The starting design was an antibody Fv directed at a metal-sensing transcriptional repressor from Eggerthellaceae, or possibly one domain of it.

Target sequence: MTDPTPAAQACCGKQKDTPRSDELQADLTRRINRAIGQLGGVKAMIEDNRYCGDVLTQLAAVESAVHAISGIVLTNHFHTCVVEQIQAGNEEIVDEALALVKKFSR

Starting design: VH: DVQLQESGPSLVKPSQTLSLTCSVTGDTSIYDDWSWIRKFPGNRLEYMGYVNYSGIAIYNPSLKSRISITRDTSKNQYYLDLNSVTTEDTATYYCANHLGEYWGQGTLVTVSA VL: DIVLTQSPATLSVTPGNSVSLSCRASQSIYDHLHWYQQKSHESPRLLIKYASERESGIPSRFRGRGRGTRFRLSINSVETEDFGMYFCQQVWGPIDTFGGGTKLEIK

Folding the sequences together gives this model.
């Protein structure tokens, strides 16, 4: 009755079993593009010997932008892969999910 | 969809602080960032700055000593304070999401004695 | 700061004809340039993001291209609702900047 379907294989595949919505893909892409631009700006500030306080403020904003992207990705992972694995009876996915949360929270 | 509305005084005296509120309704994310932009007479746009979801603000260097952008996430409200205004600060003030997809209607603020 | 120079300042066109608007950056911004339209008494409307991606709901007659320092917005077969101001915005540098705008008017 219980099937030892490995949850790690389903979630560690190269592609998702459930594709992201077009809206989510567009949102992630826009946020990535904005972060790339912010880093380009920081590089220019460093090359121009700009005040370290201003550079650090920009870097903190970039860290926040990356953290937001990670949070959105993690949230989608819960709503898709984790739910699917629990519904399939793979309770081991809970341990994987907790490990990901720990990485995100540091 | 998302709607933004600017509110605040339409007339401010020189040397005072201009204070505006952006009220946001609709389908927003806890990770959204919010910007203030102004348009001067003569159709020149100036990006004033933004506040990110964690409360870090990035300001136009030309305004850095006078500007504060803050947020109250529980009210979904975002605030602009511009100190020591002069007649050169007369403009239409807009709030927008940082990605530029949604803009408020704008509010004209006149700085006059 | 990154300076954006738009040209021409004013462009007069008969509806049905095509136009091209220019935006030049003072340094490379890769493809990190947006285009906005603003009509009288309205807020700016995002048309093109990242040089060439049309925003949802924008007619296909609007087309953006460019990379690096030189960018263009083309409008094929201008319609009467297209008249107004057009602004470019760079989103590469530490703080965004806008071009001075191009006024598109009927002739």
């Amino acid at each position: 009755m219980t099937d030892p379907t490995p949850a790690a294989q389903a979630c560690c595949g190269k592609q998702k079993d459930t594709p992201r919505s077009d809206e989510l893909q567009a949102d992630l892409t826009r946020r990535i593009n904005r972060a790339i631009g912010q880093l380009g700006g920081v590089k220019a500030m460093i090359e121009d010997n700009r005040y370290c306080g201003d550079v650090l403020t920009q870097l903190a904003a970039v860290e926040s932008a990356v953290h937001a992207i990670s949070g959105i990705v993690l949230t989608n992972h819960f709503h898709t892969c984790v739910v699917e694995q629990i519904q399939a009876g793979n309770e081991e996915i809970v341990d994987e999910a907790l490990a990901l949360v720990k990485k995100f929270s540091r | 969809d998302v709607q933004l509305q600017e509110s605040g005084p339409s007339l401010v005296k020189p040397s005072q602080t201009l204070s505006l509120t952006c009220s946001v309704t609709g389908d927003t994310s806890i990770y959204d960032d919010w910007s203030w932009i102004r348009k001067f007479p003569g159709n020149r746009l100036e990006y004033m700055g933004y506040v990110n979801y964690s409360g870090i603000a990035i300001y136009n260097p030309s305004l850095k000593s006078r500007i504060s952008i803050t947020r109250d996430t529980s009210k979904n409200q975002y605030y602009l304070d511009l100190n020591s205004v002069t007649t050169e600060d007369t403009a239409t003030y807009y709030c927008a999401n940082h990605l530029g997809e949604y803009w408020g209607q704008g509010t004209l603020v006149t700085v006059s004695a | 700061d990154i300076v954006l120079t738009q040209s021409p300042a004013t462009l007069s066109v008969t509806p049905g004809n095509s136009v091209s608007l220019s935006c030049r950056a003072s340094q490379s911004i890769y493809d990190h340039l947006h285009w906005y339209q603003q009509k009288s008494h309205e807020s700016p409307r995002l048309l093109i993001k990242y040089a060439s991606e049309r925003e949802s709901g924008i007619p296909s007659r609007f087309r953006g291209r460019g990379r690096g320092t030189r960018f263009r917005l083309s409008i094929n077969s201008v319609e009467t609702e297209d008249f107004g101001m057009y602004f470019c915005q760079q989103v590469w540098g530490p703080i965004d900047t806008f071009g001075g705008g191009t006024k598109l008017e009927i002739k």

Binder residues carry the prefix H: (heavy chain) or L: (light chain), target residues carry none, and numbering is sequential along each chain. All structures and binding outcomes were computed, not measured.

The Fv sat across a helical surface. Its acidic residues H:Glu101, H:Asp32 and L:Asp96 formed salt bridges with Arg30, Arg31 and Arg34, respectively. CDR-L3 lay over Ile36 to Met45, CDR-H2 followed the stretch from Thr57 to Ala68, and H:Tyr31 rested on Ala68, Gly71 and Ile72.

## Step 1: H:Tyr31His/H:Glu101Tyr

Predicted binding was reduced by these substitutions in CDR-H1 and CDR-H3. Besides its hydrophobic packing, H:Tyr31 had made a backbone hydrogen bond to Arg31, while H:Glu101 had paired with Arg30. The variant could not be placed reliably, so its contacts were unknown and neither substitution could be singled out. The starting design remained the running best.

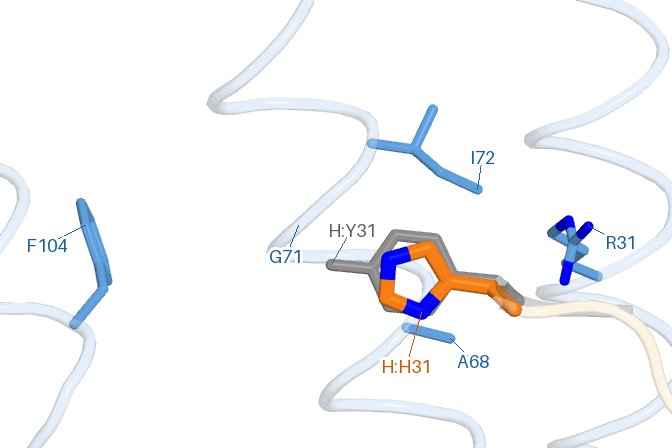
H:Tyr31His near Arg31, Ala68, Gly71 and Ile72, with the old side chain gray, the new one orange and target residues blue. In every panel, a dashed line is a polar contact in that particular model; the description keeps to bonds found in a majority of the models.

## Step 2: H:Ser54Arg/H:His98Tyr

This variant was a better predicted binder and became the running best. In CDR-H2, H:Arg54 traded serine's hydrogen bond to Ser64 for packing along Ser64 and His67. In CDR-H3, H:Tyr98 kept histidine's packing and hydrogen bond with Arg34 and added a hydrogen bond to Gln38, although H:Ile56 lost touch with Ala61. Both longer side chains reached further, and either may have supplied the gain.

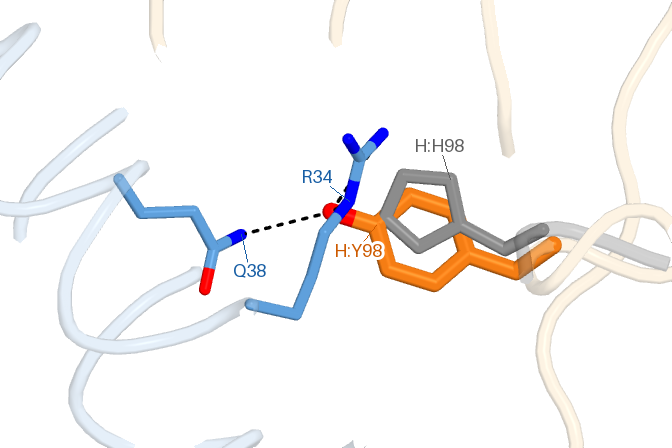
H:His98Tyr beside Arg34 and Gln38.

## Step 3: L:Tyr50Trp/L:Pro94Val

Predicted binding improved, and both substitutions were carried forward. In CDR-L2, tyrosine had touched only Asn33, whereas the broader L:Trp50 also covered Arg34. In CDR-L3, L:Val94 retained proline's packing on Gly41 and Met45 and rested against Gln58 in place of a backbone hydrogen bond. L:Lys49 also stopped packing on the like-charged Arg30. Aromatic faces suit arginine's flat guanidinium group, but tryptophan's contribution was not isolated.

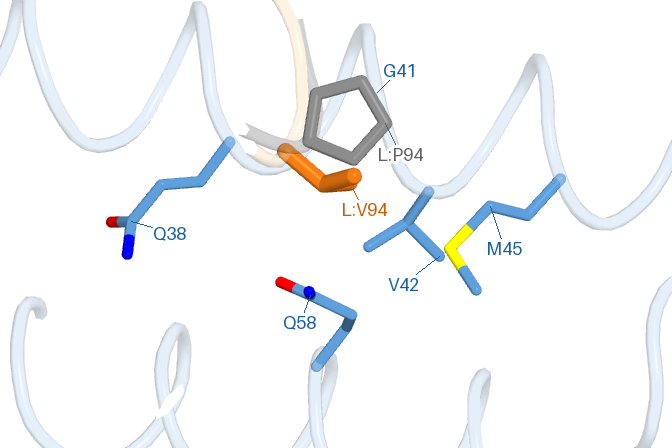
L:Pro94Val among Gly41, Met45 and Gln58.

## Step 4: H:Ser29Leu

The variant was predicted to bind far worse and was discarded. H:Ser29, in CDR-H1, had only grazed Arg31, and with leucine no dependable complex emerged. The contacts did not explain so large a drop, though the bulkier side chain may have disturbed the loop carrying H:Tyr31.

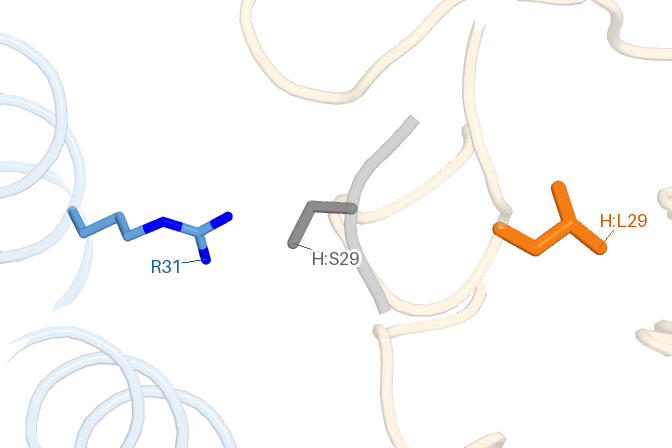
H:Ser29Leu near Arg31, with the variant overlaid on the earlier design's pose.

## Step 5: H:Leu99Glu

Predicted binding was essentially unchanged, so leucine stayed. This CDR-H3 residue had packed on Arg30 and Arg34; glutamate touched only Arg30 and formed no salt bridge. A negative charge near the arginines was apparently not enough in itself.

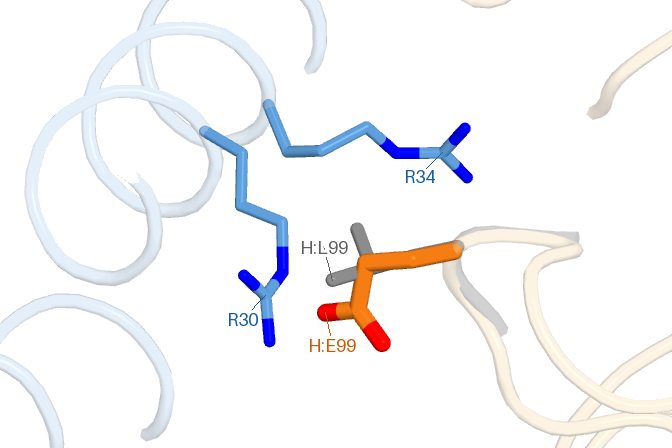
H:Leu99Glu beside Arg30 and Arg34.

## Step 6: H:Asp32Glu

Lengthening this CDR-H1 acid made little difference to predicted binding, and it was not adopted. Aspartate's salt bridge with Arg31 gave way to a glancing contact, and L:Trp50 slipped off Arg34. The salt bridge therefore seemed dispensable.

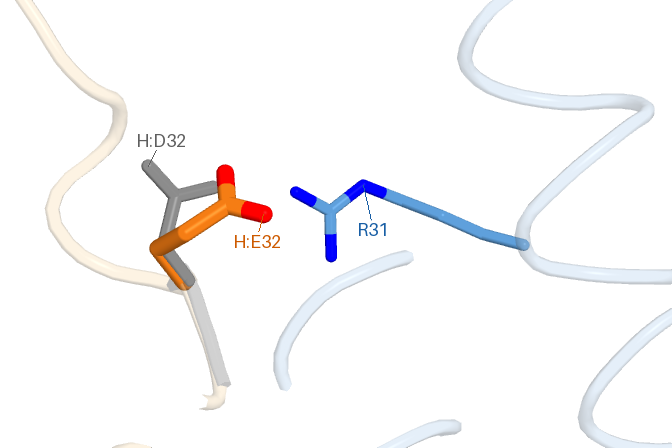
H:Asp32Glu next to Arg31.

## Step 7: L:Val91Gln

This CDR-L3 variant was predicted to bind about as well as the running best, which was retained. Valine had packed on Arg34, while glutamine found no lasting contact. H:Tyr31 and H:Asp32 lost their bonds to Arg31, and H:Arg54 left His67. New contacts may have compensated: H:Asp33 paired with Arg34, H:Tyr53 hydrogen-bonded to His67, and L:His32 packed on Asn33.

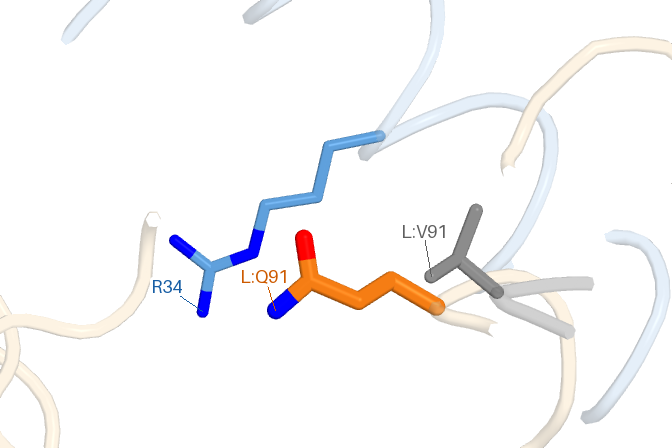
L:Val91Gln next to Arg34.

## Step 8: H:Ser29Gly/H:Tyr31Met

Together these CDR-H1 substitutions gave a poorer predicted binder and were dropped. Neither new residue held a contact with the target, so tyrosine's packing on Ala68, Gly71 and Ile72 disappeared, along with its backbone bond and the H:Asp32 salt bridge to Arg31. Methionine may have been a poor substitute for a flat ring, or glycine may have loosened the loop.

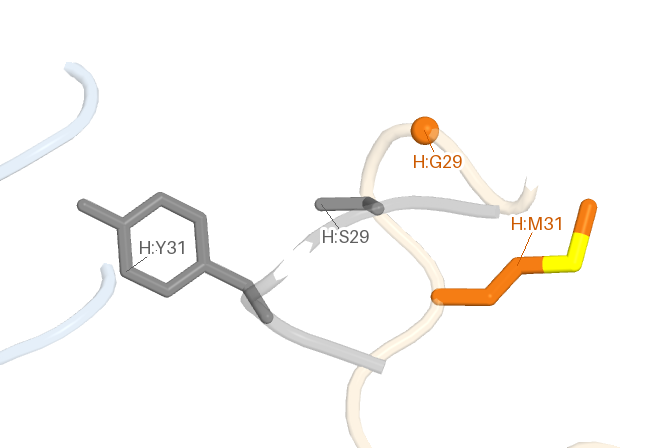
H:Ser29Gly/H:Tyr31Met, with the old binder overlaid on the new pose and no target residue near enough to draw.

## Step 9: H:Tyr98Gln/L:Gly93His

This pair was expected to reduce affinity and was not kept. H:Gln98 preserved the hydrogen bond to Arg34 but not the ring's packing, and H:Leu99, L:Trp50 and L:Val91 also came away from that arginine. In CDR-L3, L:His93 packed on Gly41, which glycine had only brushed. Uncovering Arg34 was a plausible cause, though either substitution could have prompted it.

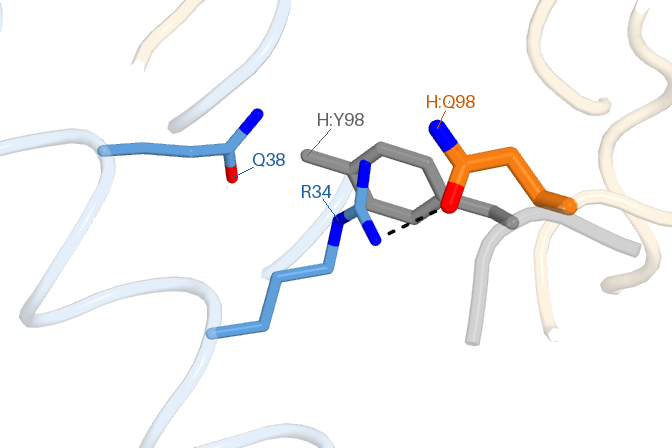
H:Tyr98Gln beside Arg34 and Gln38.

## Step 10: H:Leu99Tyr

With this single substitution the design was predicted to bind more tightly, and it became the running best. Tyrosine kept leucine's packing on Arg30 and Arg34 and extended it to Arg31. The H:Asp32 salt bridge was lost, while L:Lys49 no longer lay close to the like-charged Arg30. Since glutamate had brought no gain here, a broad ring spanning the arginines seemed more useful than an opposite charge.

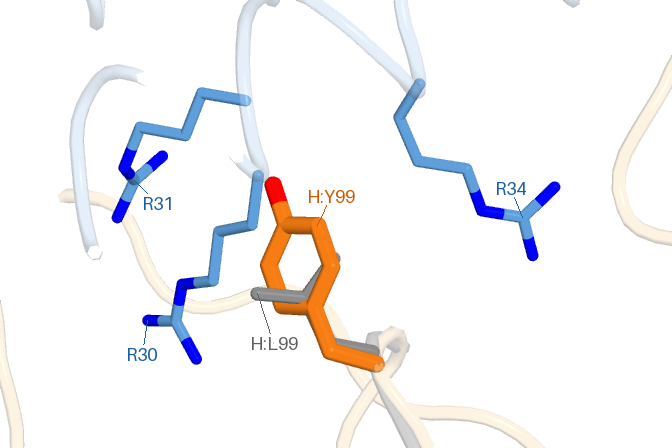
H:Leu99Tyr among Arg30, Arg31 and Arg34.

## Step 11: H:Tyr31Ile/L:Trp50Tyr

Predicted binding was sharply reduced, and the running best stood. H:Ile31 made none of tyrosine's contacts, and H:Tyr53 lost its hydrogen bond to the Ala68 backbone. L:Trp50 had by now spanned Arg30, Asn33 and Arg34, but tyrosine reached only Asn33. Weakening separate patches at once probably outweighed the returning H:Asp32 salt bridge.

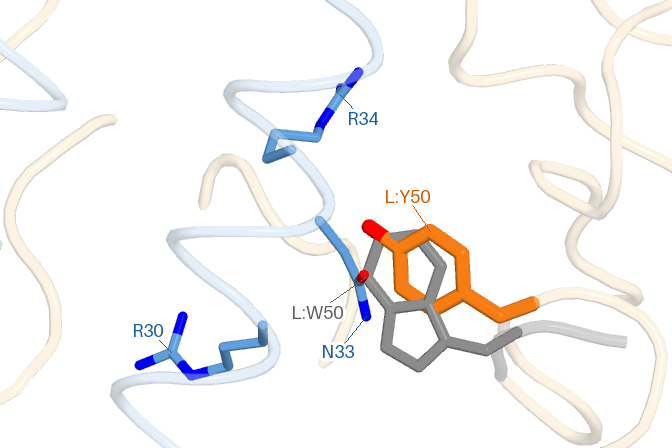
L:Trp50Tyr beside Arg30, Asn33 and Arg34.

## Step 12: L:His32Gln/L:Trp50Tyr

The resulting design was predicted to bind more weakly and was set aside. In CDR-L1, histidine had hydrogen-bonded to the Asn33 backbone, whereas glutamine merely skimmed Asn33 and Gly37. L:Tyr50 again missed Arg30 and Arg34. Either loss could have mattered, and the H:Asp32 salt bridge reappeared without making up for them.

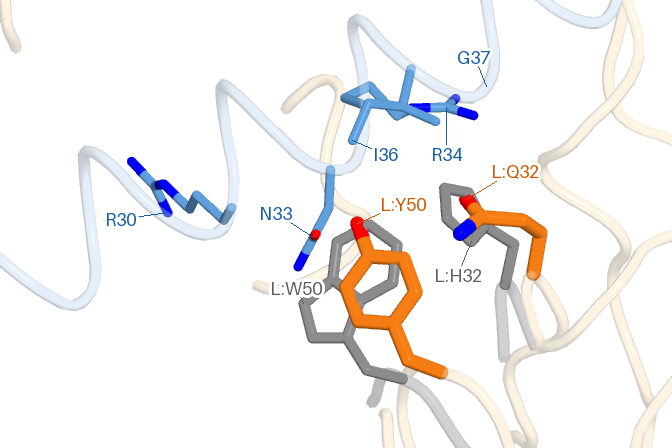
L:His32Gln/L:Trp50Tyr near Arg30, Asn33, Arg34 and Gly37.

## Step 13: H:Tyr98Glu/L:Trp50Tyr

These substitutions produced a poorer predicted binder, and neither was carried forward. H:Glu98 packed on Arg34 as tyrosine had and added a salt bridge, and H:Asp32 regained Arg31. However, L:Tyr50 touched only Asn33, and L:Val91 left Arg34. Extra charge pairing apparently could not replace aromatic cover, although glutamate's own effect remained unknown.

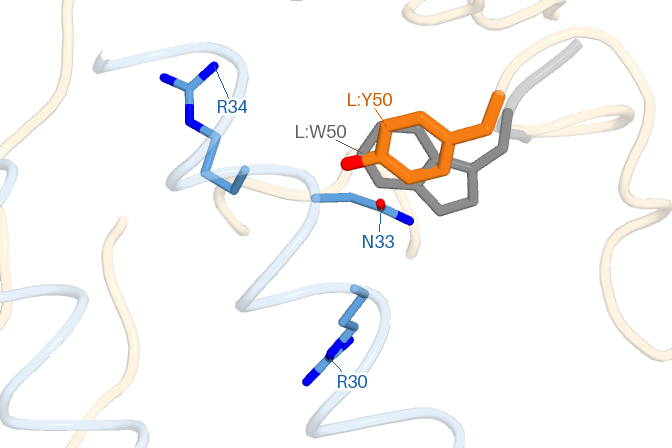
L:Trp50Tyr with Arg30, Asn33 and Arg34.

## Step 14: H:Ile56Tyr/L:Gly93Glu

This variant was predicted to bind worse, leaving the running best in place. In CDR-H2, isoleucine had packed on Ala60, but tyrosine found no stable partner. L:Glu93 exchanged glycine's backbone hydrogen bond with Gly37 for packing on Met45 and a salt bridge with the target's Arg50. H:Tyr50 lost Gln38 to H:Tyr98, and H:Tyr53 moved from Ser64 to His67. The larger side chains may have shifted a closely fitted interface.

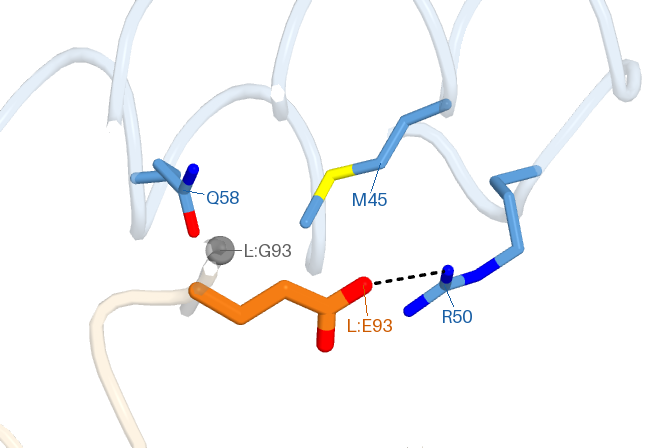
L:Gly93Glu near Met45, Arg50 and Gln58, with the old binder overlaid on the new pose.

## Step 15: H:Tyr98Arg/L:Asp96Leu

The pair was expected to reduce affinity greatly and was rejected. H:Arg98 replaced a ring on Arg34 with a positive charge close to Arg31 and Arg34, while L:Leu96, in CDR-L3, gave up the Arg34 salt bridge and scarcely reached it. H:Tyr99 also left Arg30 and Arg31, although L:His32 and L:Glu53 picked up Arg30. Adding repulsion while removing a counter-charge probably explained the drop.

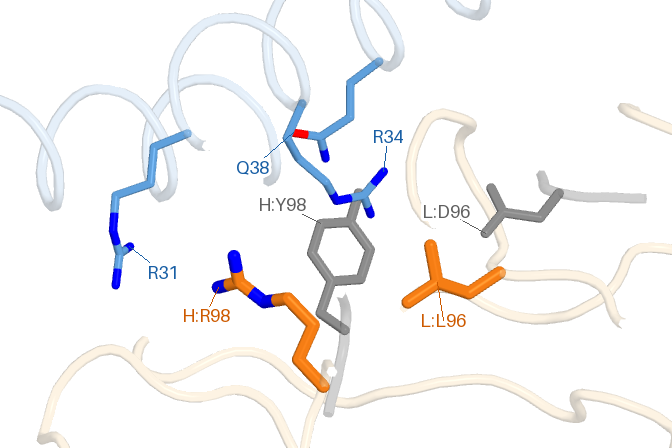
H:Tyr98Arg/L:Asp96Leu around Arg31, Arg34 and Gln38.

## What the predictions favor

The best design overall came from step 10 and combined H:Ser54Arg/H:His98Tyr/H:Leu99Tyr with L:Tyr50Trp/L:Pro94Val. It was a far better predicted binder than the start, with a confidently modelled interface.

Final design: VH: DVQLQESGPSLVKPSQTLSLTCSVTGDTSIYDDWSWIRKFPGNRLEYMGYVNYRGIAIYNPSLKSRISITRDTSKNQYYLDLNSVTTEDTATYYCANYYGEYWGQGTLVTVSA VL: DIVLTQSPATLSVTPGNSVSLSCRASQSIYDHLHWYQQKSHESPRLLIKWASERESGIPSRFRGRGRGTRFRLSINSVETEDFGMYFCQQVWGVIDTFGGGTKLEIK

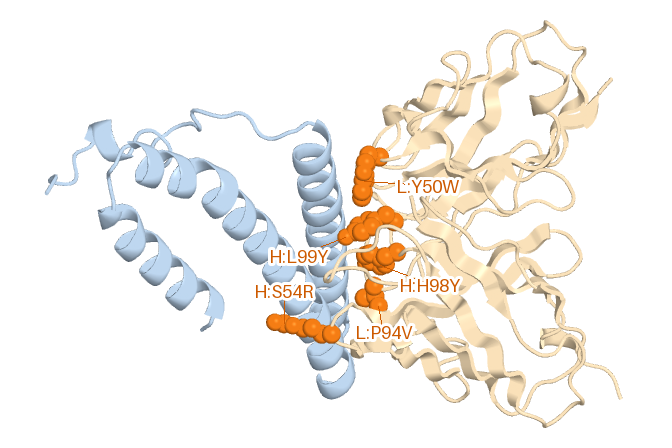
The whole final complex, with the target pale blue, the binder pale orange and side chains that differ from the start as orange spheres.

The predictions favor aromatic cover over Arg30, Arg31 and Arg34, supplied by H:Tyr98, H:Tyr99 and L:Trp50, with L:Asp96 and H:Glu101 as counter-charges. Only H:Tyr99 was shown to improve predicted binding on its own. Elsewhere, the favored design has H:Tyr31 on the Ala68–Ile72 patch, H:Tyr53 and the long H:Arg54 along Ser64, and L:His32 bonded to Asn33. Compact hydrophobic residues, H:Ile56, H:Ile58 and L:Val94, cover Ala60, Ala61 and Met45, while L:Trp92 and L:Gly93 lie close against Gly37.

The predictions argue against leucine at H:29 and, less certainly because these came in pairs, against replacing H:Tyr31, shrinking L:Trp50, enlarging H:Ile56 or L:Gly93, or putting a positive charge at H:98 while removing L:Asp96. On this arginine-rich surface, they favor close packing over additional salt bridges.